The starting design was a 115-residue nanobody directed at a DUF35 domain-containing protein from Prauserella shujinwangii.

Target sequence: MTSPLRVIGADRVDIEGDQVSLLITRCLDCASSWFPAREQCSRCGGTRVDGDRISGQGTVYASTTVHIGAGAFPTPYALSYVDVEDIRLLAHTRSVRPLAPGTPVVLVLGEVGADGTGALWSYVAVPRTDGEVA

Starting nanobody: QVQLVESGGALVQPGGSLRLSCAASGFTVSRRTVRWYRQAPGKEREWVAGMSYSGSVTSYEDSVKGRFTISRDDARNTVYLQMNSLKPEDTAVYYCNVERFEEYWGQGTQVTVSS

This is the structural model for those sequences.
Amino acid sequence: MTSPLRVIGADRVDIEGDQVSLLITRCLDCASSWFPAREQCSRCGGTRVDGDRISGQGTVYASTTVHIGAGAFPTPYALSYVDVEDIRLLAHTRSVRPLAPGTPVVLVLGEVGADGTGALWSYVAVPRTDGEVA
Amino acid sequence: QVQLVESGGALVQPGGSLRLSCAASGFTVSRRTVRWYRQAPGKEREWVAGMSYSGSVTSYEDSVKGRFTISRDDARNTVYLQMNSLKPEDTAVYYCNVERFEEYWGQGTQVTVSS
Repeated sequence: MTSPLRVIGADRVDIEGDQVSLLITRCLDCASSWFPAREQCSRCGGTRVDGDRISGQGTVYASTTVHIGAGAFPTPYALSYVDVEDIRLLAHTRSVRPLAPGTPVVLVLGEVGADGTGALWSYVAVPRTDGEVA
Repeated sequence: QVQLVESGGALVQPGGSLRLSCAASGFTVSRRTVRWYRQAPGKEREWVAGMSYSGSVTSYEDSVKGRFTISRDDARNTVYLQMNSLKPEDTAVYYCNVERFEEYWGQGTQVTVSS
């Protein structure tokens, strides 16, 4: 590794280049899916679970601008709830402007802030243009 | 109008087979988690079978594994439960459940297994 990055939630995702995939749990008892991955299903309490890796492609459910927030993330910034398959997760948005509901997005690795030890990175939502991975 | 309608429940002898159907209207069953539950007299409703959002994972309660099969026909917008080798303890009202963030339930169909 030539340049280590401080990635918030790095254990929750798989990163190839700047492409982000989600590491999820699928319950073998009730078929529910969960992110972040966990050892016990949050719907039925079952412990028979399997891991899976799904694409970070999704759609915006809701998006808002944060004007007063945590110290590590310079304000203003945008946060979006993003639907990836049947999982809804919170991600920073690449811009300070919120995205319209229904906007197709992809999760990519992006800088979201900094603290005294340097830049902080996370998975961020970026509007998808057609054919991005083709 | 959003509806889930189960059908196919019947009286059947032990060892028999039934196929339950759950037809959806007003929304699609594709790209949603689909499940079957059952409730026997005097007992709490219990999960029986499920199929994940993509259809890539199917799962079953231990007592029905190997005997029951959940499937989904996207063209007909219908979920199925094939029940083989039926036993008296399978007697219950069977309910269809479909979920992606919002959750929909059917009204139930009665299955009775009796000699």

Residues are numbered sequentially along each chain, without an antibody numbering scheme. All structures and binding effects described here were computed, and none was tested experimentally.

The nanobody sat against target residues 26–32 using CDR1, CDR2 and framework residue W47. Its Y53, R100 and F101 met a second patch, target residues 83–88. Target R43 formed salt bridges with the nanobody's E99 and E103 and a hydrogen bond with its Y37, while target R48 paired with framework residue D62.

## Round 1: F101L

The CDR3 mutation F101L was predicted to diminish binding sharply. F101 had rested against target D83, D86, I87 and R88, and with leucine the nanobody had no reliable placement. Leucine is hydrophobic too, but probably lacked the broad, flat face needed to cover this patch.

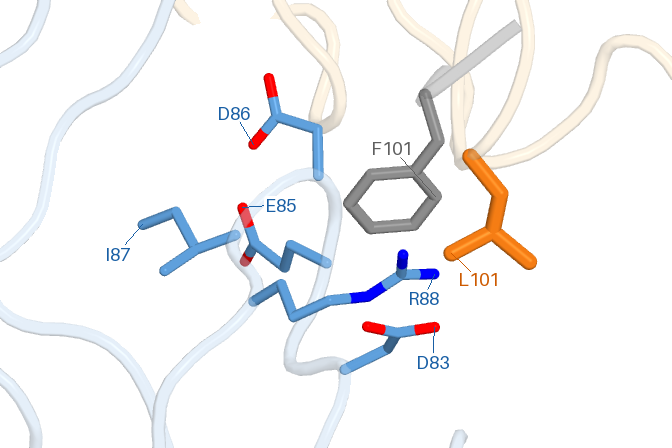
F101L beside target D83, E85, D86, I87 and R88, with the old side chain gray, the new one orange and target residues blue. These views use one predicted model apiece and draw its polar contacts as dashes; the text follows the consensus of the predictions, so the two can differ.

## Round 2: G50A and S56R

With G50A and S56R in CDR2, computed binding went down. A50 gained contact with target C30, and the nanobody's S59 added a hydrogen bond to the target's D29 backbone. However, R56 found no lasting partner, and nanobody T33, W47 and V57 lost contacts with target D86, C30 and R26, respectively. Placing an arginine near target R26 may have caused repulsion, though neither mutation was tested alone.

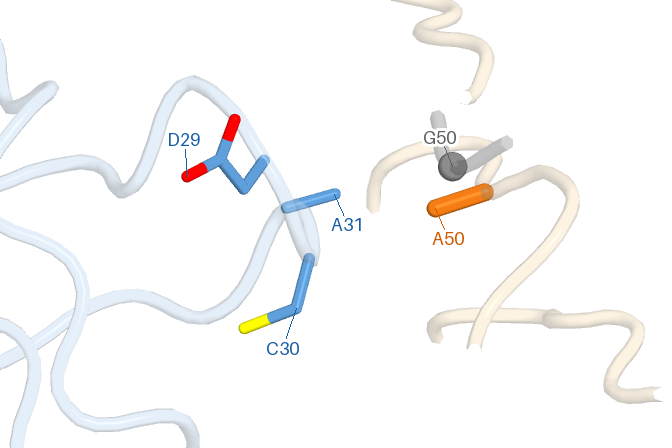
G50A beside target D29, C30 and A31.

## Round 3: Y53W and S56G

Combining Y53W with S56G made the modelled interaction much weaker, leaving no dependable binding mode. Y53 had lain against target E85 and D86, whereas S56 only grazed target R26. The larger tryptophan may have fitted poorly, or glycine may have loosened CDR2.

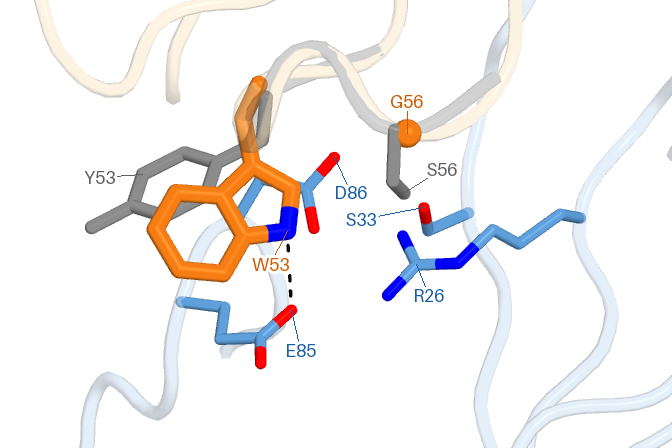
Y53W and S56G with target R26, S33, E85 and D86.

## Round 4: S56G and S59K

The variant carrying S56G and S59K ranked far worse than the parent sequence, and its position on the target was uncertain. S59 had touched target L28 and hydrogen-bonded to its backbone, a close approach that a long lysine might not reproduce. Since S56G also appeared in the previous round, it could have contributed to both losses.

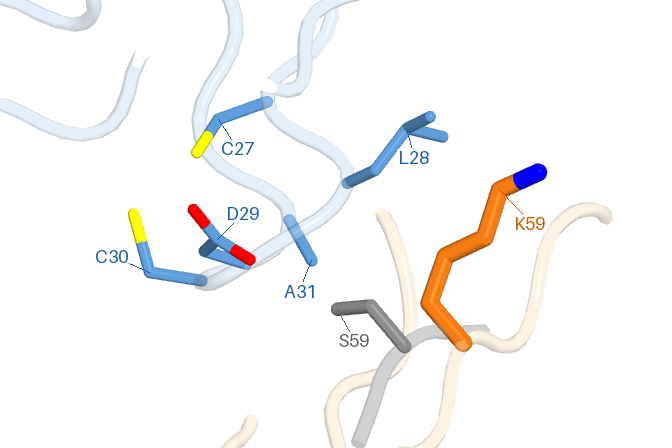
S59K beside target C27, L28, D29, C30 and A31.

## Round 5: S59T

S59T was predicted to boost binding, and it entered the parent sequence. Threonine stayed against target L28, while the hydrogen bond moved from the backbone of L28 to that of target D29. Threonine keeps serine's hydroxyl and adds a methyl group, which plausibly suited a loop offering both backbone polar groups and a hydrophobic side chain.

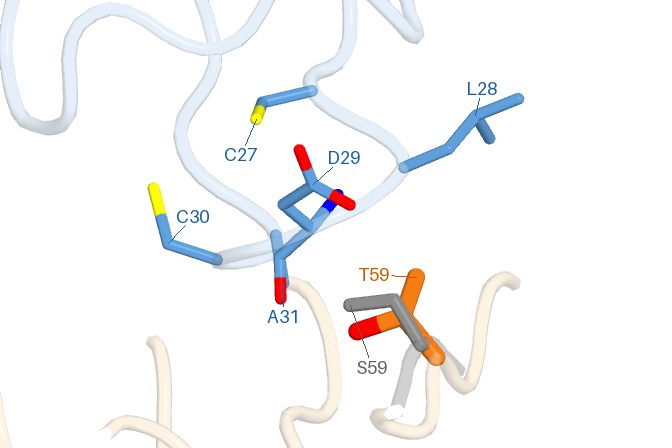
S59T beside target C27, L28, D29, C30 and A31.

## Round 6: N97G and F101Y

Computed binding fell steeply with N97G and F101Y, and no convincing complex emerged. N97 had made only marginal contact with target R43, but glycine could have made the base of CDR3 more flexible. Tyrosine kept the ring at position 101 while adding a hydroxyl that the target's 83–88 patch may not have accommodated. The two effects could not be separated.

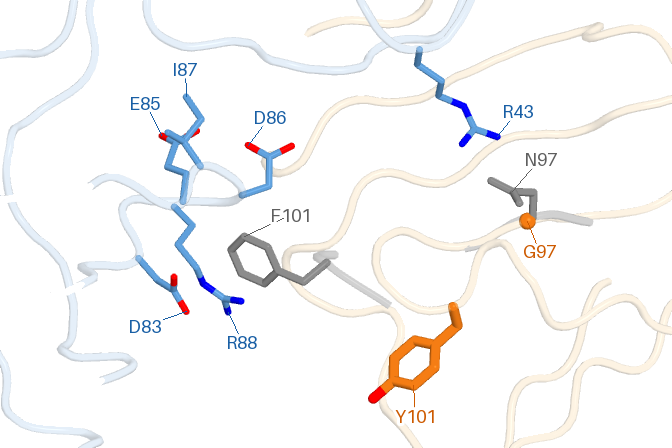
F101Y and N97G, overlaid on the parent's pose, with target R43, D83, E85, D86, I87 and R88.

## Round 7: R35L

R35L in CDR1 was expected to give a much weaker binder. In the parent sequence, R35 hydrogen-bonded to target S32 and the C30 backbone, and leaned against target C30 and R43. Leucine removed a positive charge close to R43, yet the nanobody no longer settled into a clear position. Arginine's reach and hydrogen bonding apparently outweighed any repulsion.

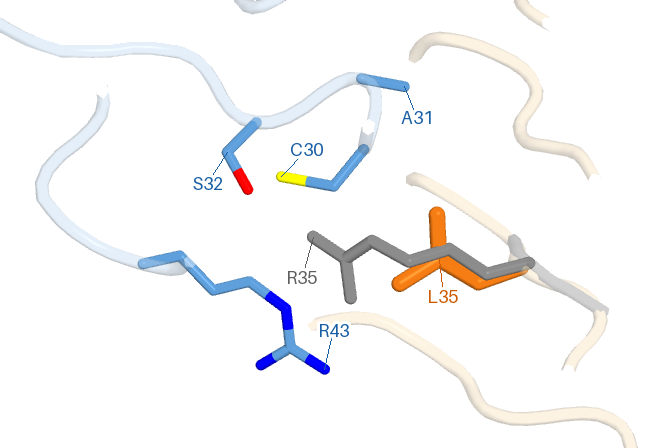
R35L, overlaid on the parent's pose, with target C30, A31, S32 and R43.

## Round 8: R100A

The modelled interaction became far weaker with R100A. R100 had hydrogen-bonded to the backbone of target E85 and lain along target D86, whereas alanine only brushed D86. This acidic loop seemed to favor a long, positively charged hydrogen-bond donor.

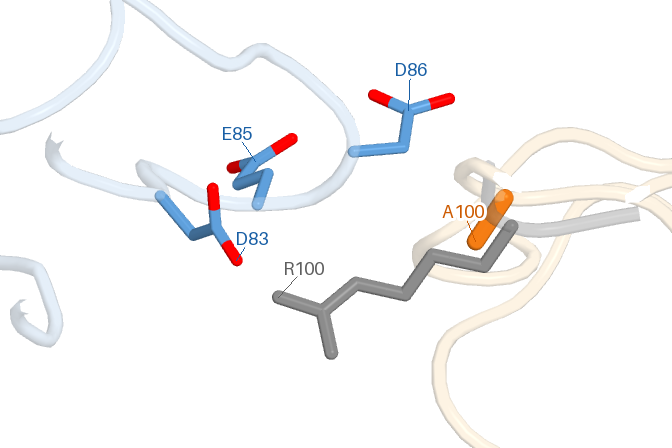
R100A beside target D83, E85 and D86.

## Round 9: E103K

E103K ranked far worse and yielded no trustworthy placement. E103 had formed a salt bridge with target R43. Reversing its charge probably turned attraction into repulsion, in a region that already held the nanobody's positive R35.

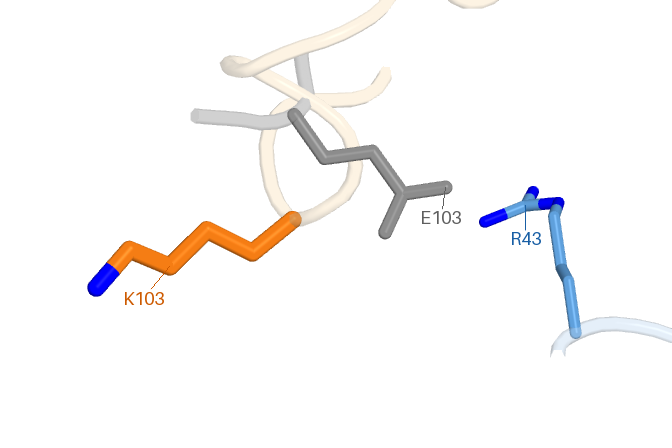
E103K, overlaid on the parent's pose, with target R43.

## Round 10: T59V

With T59V, computed binding went down, so threonine stayed. Valine kept the contact with target L28 and reached target A31, but the hydrogen bond to the target's D29 backbone disappeared. Because valine is nearly threonine's shape, the comparison suggested that the hydroxyl was worth more than the extra nonpolar contact.

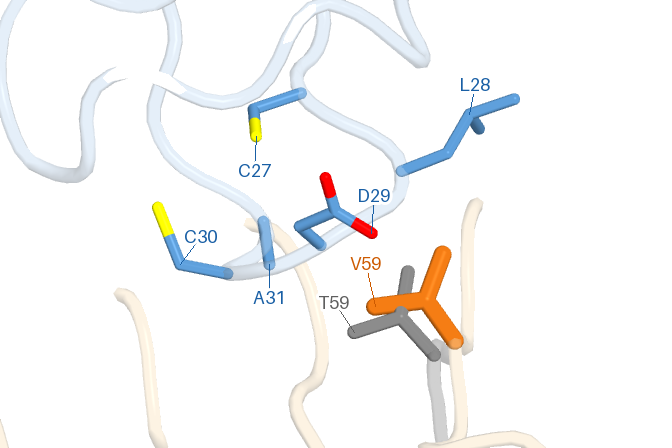
T59V beside target C27, L28, D29, C30 and A31.

## Round 11: R100K and F101M

Together, R100K and F101M were predicted to diminish binding greatly, and the docking became unreliable. Lysine kept the charge near target E85 and D86 but lacked arginine's flat, hydrogen-bonding tip. Methionine put a flexible chain where a rigid ring had met target I87 and its neighbors. Either change could have been responsible.

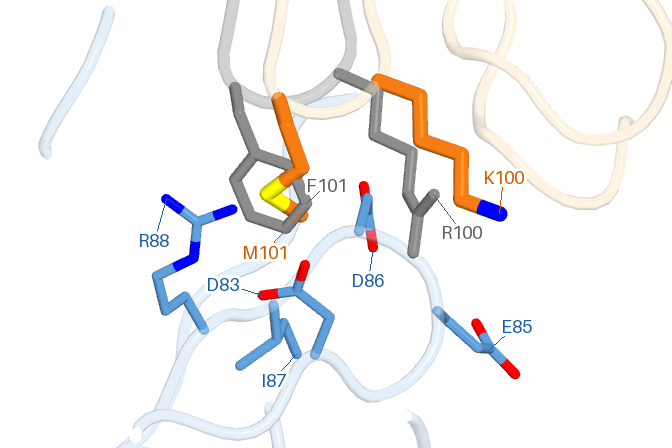
F101M and R100K with target D83, E85, D86, I87 and R88.

## Round 12: R35P and R100K

The pair R35P and R100K was expected to make a far weaker binder, with no well-defined complex. Proline could not supply R35's hydrogen bonds to target C30 and S32, and may have distorted the nanobody's backbone. R100K again altered the residue facing target E85, but its own cost remained unknown.

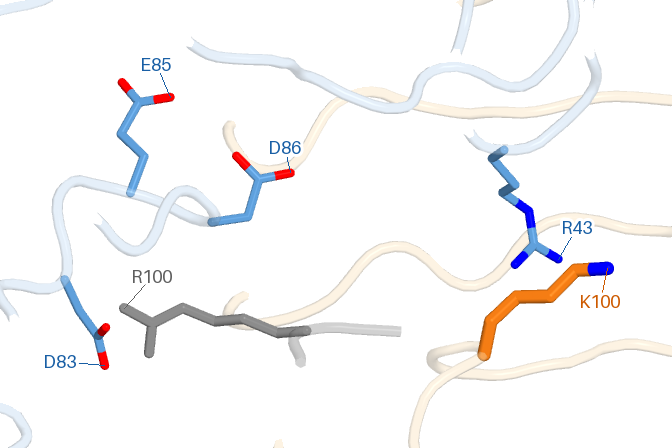
R100K, overlaid on the parent's pose, with target R43, D83, E85 and D86.

## Round 13: S52G

S52G strengthened the modelled interaction and was carried forward. Serine had only skimmed target R26 and A31, and glycine still skimmed A31, so the main changes lay elsewhere. Nanobody S56 now pressed against target R26 and hydrogen-bonded to it, while nanobody V57 reached target A31. Removing the side chain may have let CDR2 settle closer, enough to offset the lost hydrogen bonds from nanobody T33 to target D86 and from nanobody R35 to target S32.

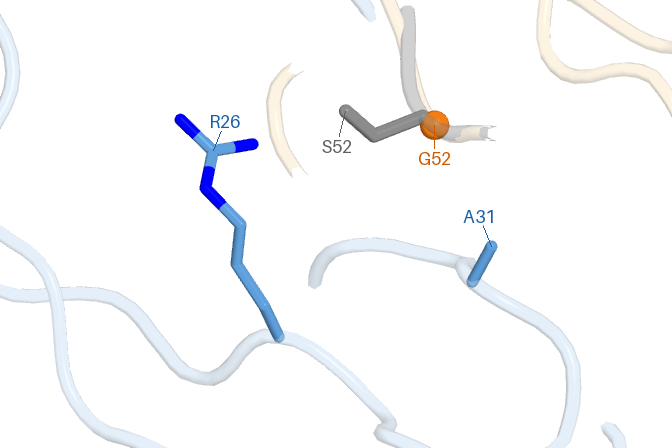
S52G beside target R26 and A31.

## Round 14: R35V and Y53H

Computed binding dropped heavily with R35V and Y53H, and the nanobody's orientation was unresolved. Valine, like leucine and proline before it, could not offer arginine's side-chain hydrogen bond to the target's C30 backbone. Histidine also presented a smaller ring to target E85 and D86, though its share of the loss was unclear.

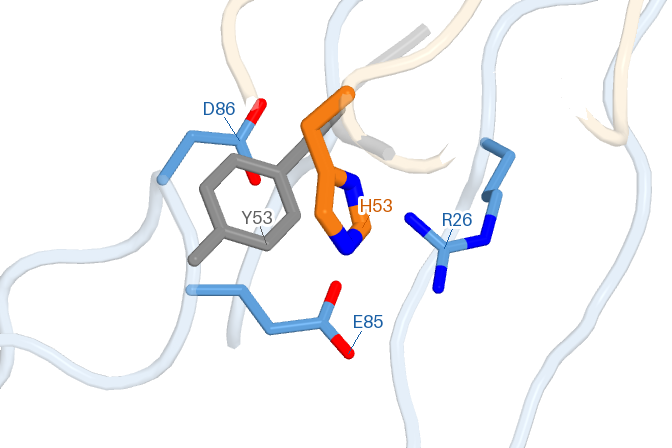
Y53H, overlaid on the parent's pose, with target R26, E85 and D86.

## Round 15: R31K and S54G

R31K in CDR1 and S54G in CDR2 were predicted to boost binding substantially, and both were kept. Neither position touched the target consistently before or after, so the contacts did not explain the gain. An effect on loop shape was possible, but could not be assigned to either mutation.

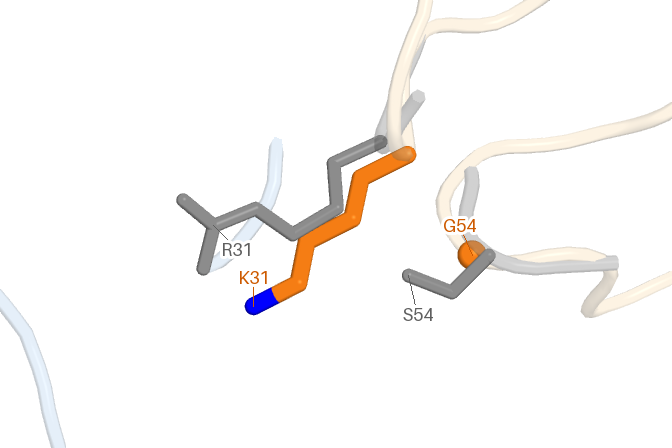
R31K and S54G, with no target residue near enough to be drawn.

## The resulting design

The best design carried R31K, S52G, S54G and S59T. It ranked far better than the starting nanobody, and its interface was modelled with confidence.

Final sequence: QVQLVESGGALVQPGGSLRLSCAASGFTVSKRTVRWYRQAPGKEREWVAGMGYGGSVTTYEDSVKGRFTISRDDARNTVYLQMNSLKPEDTAVYYCNVERFEEYWGQGTQVTVSS

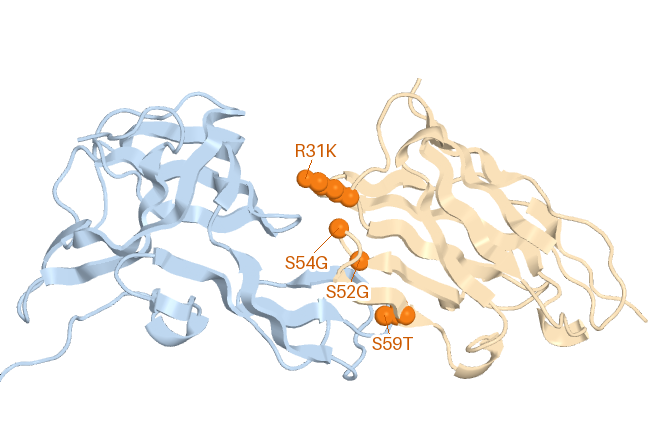
The whole final complex, with the target pale blue, the nanobody pale orange and the side chains that differ from the start as orange spheres.

The predictions favored a binder that engaged the target's 83–88 patch with phenylalanine at position 101 and arginine at 100, with Y53 alongside. Around target R43, they favored an acidic residue at 103, accompanied by E99 and Y37, which were never varied. Along target residues 26–32, they favored arginine at 35 and a small hydroxyl-bearing residue at 59, preferably threonine, both hydrogen-bonding to the target's backbone. Glycine at 52 appeared to help the binder's S56 and V57 meet this stretch, and K31 with G54 was favored as a pair.

The changes to avoid, by these predictions, were swapping the ring at 101 for leucine, truncating R100, putting a positive charge at 103, and trading the hydrogen bonds at 35 or 59 for purely hydrophobic side chains.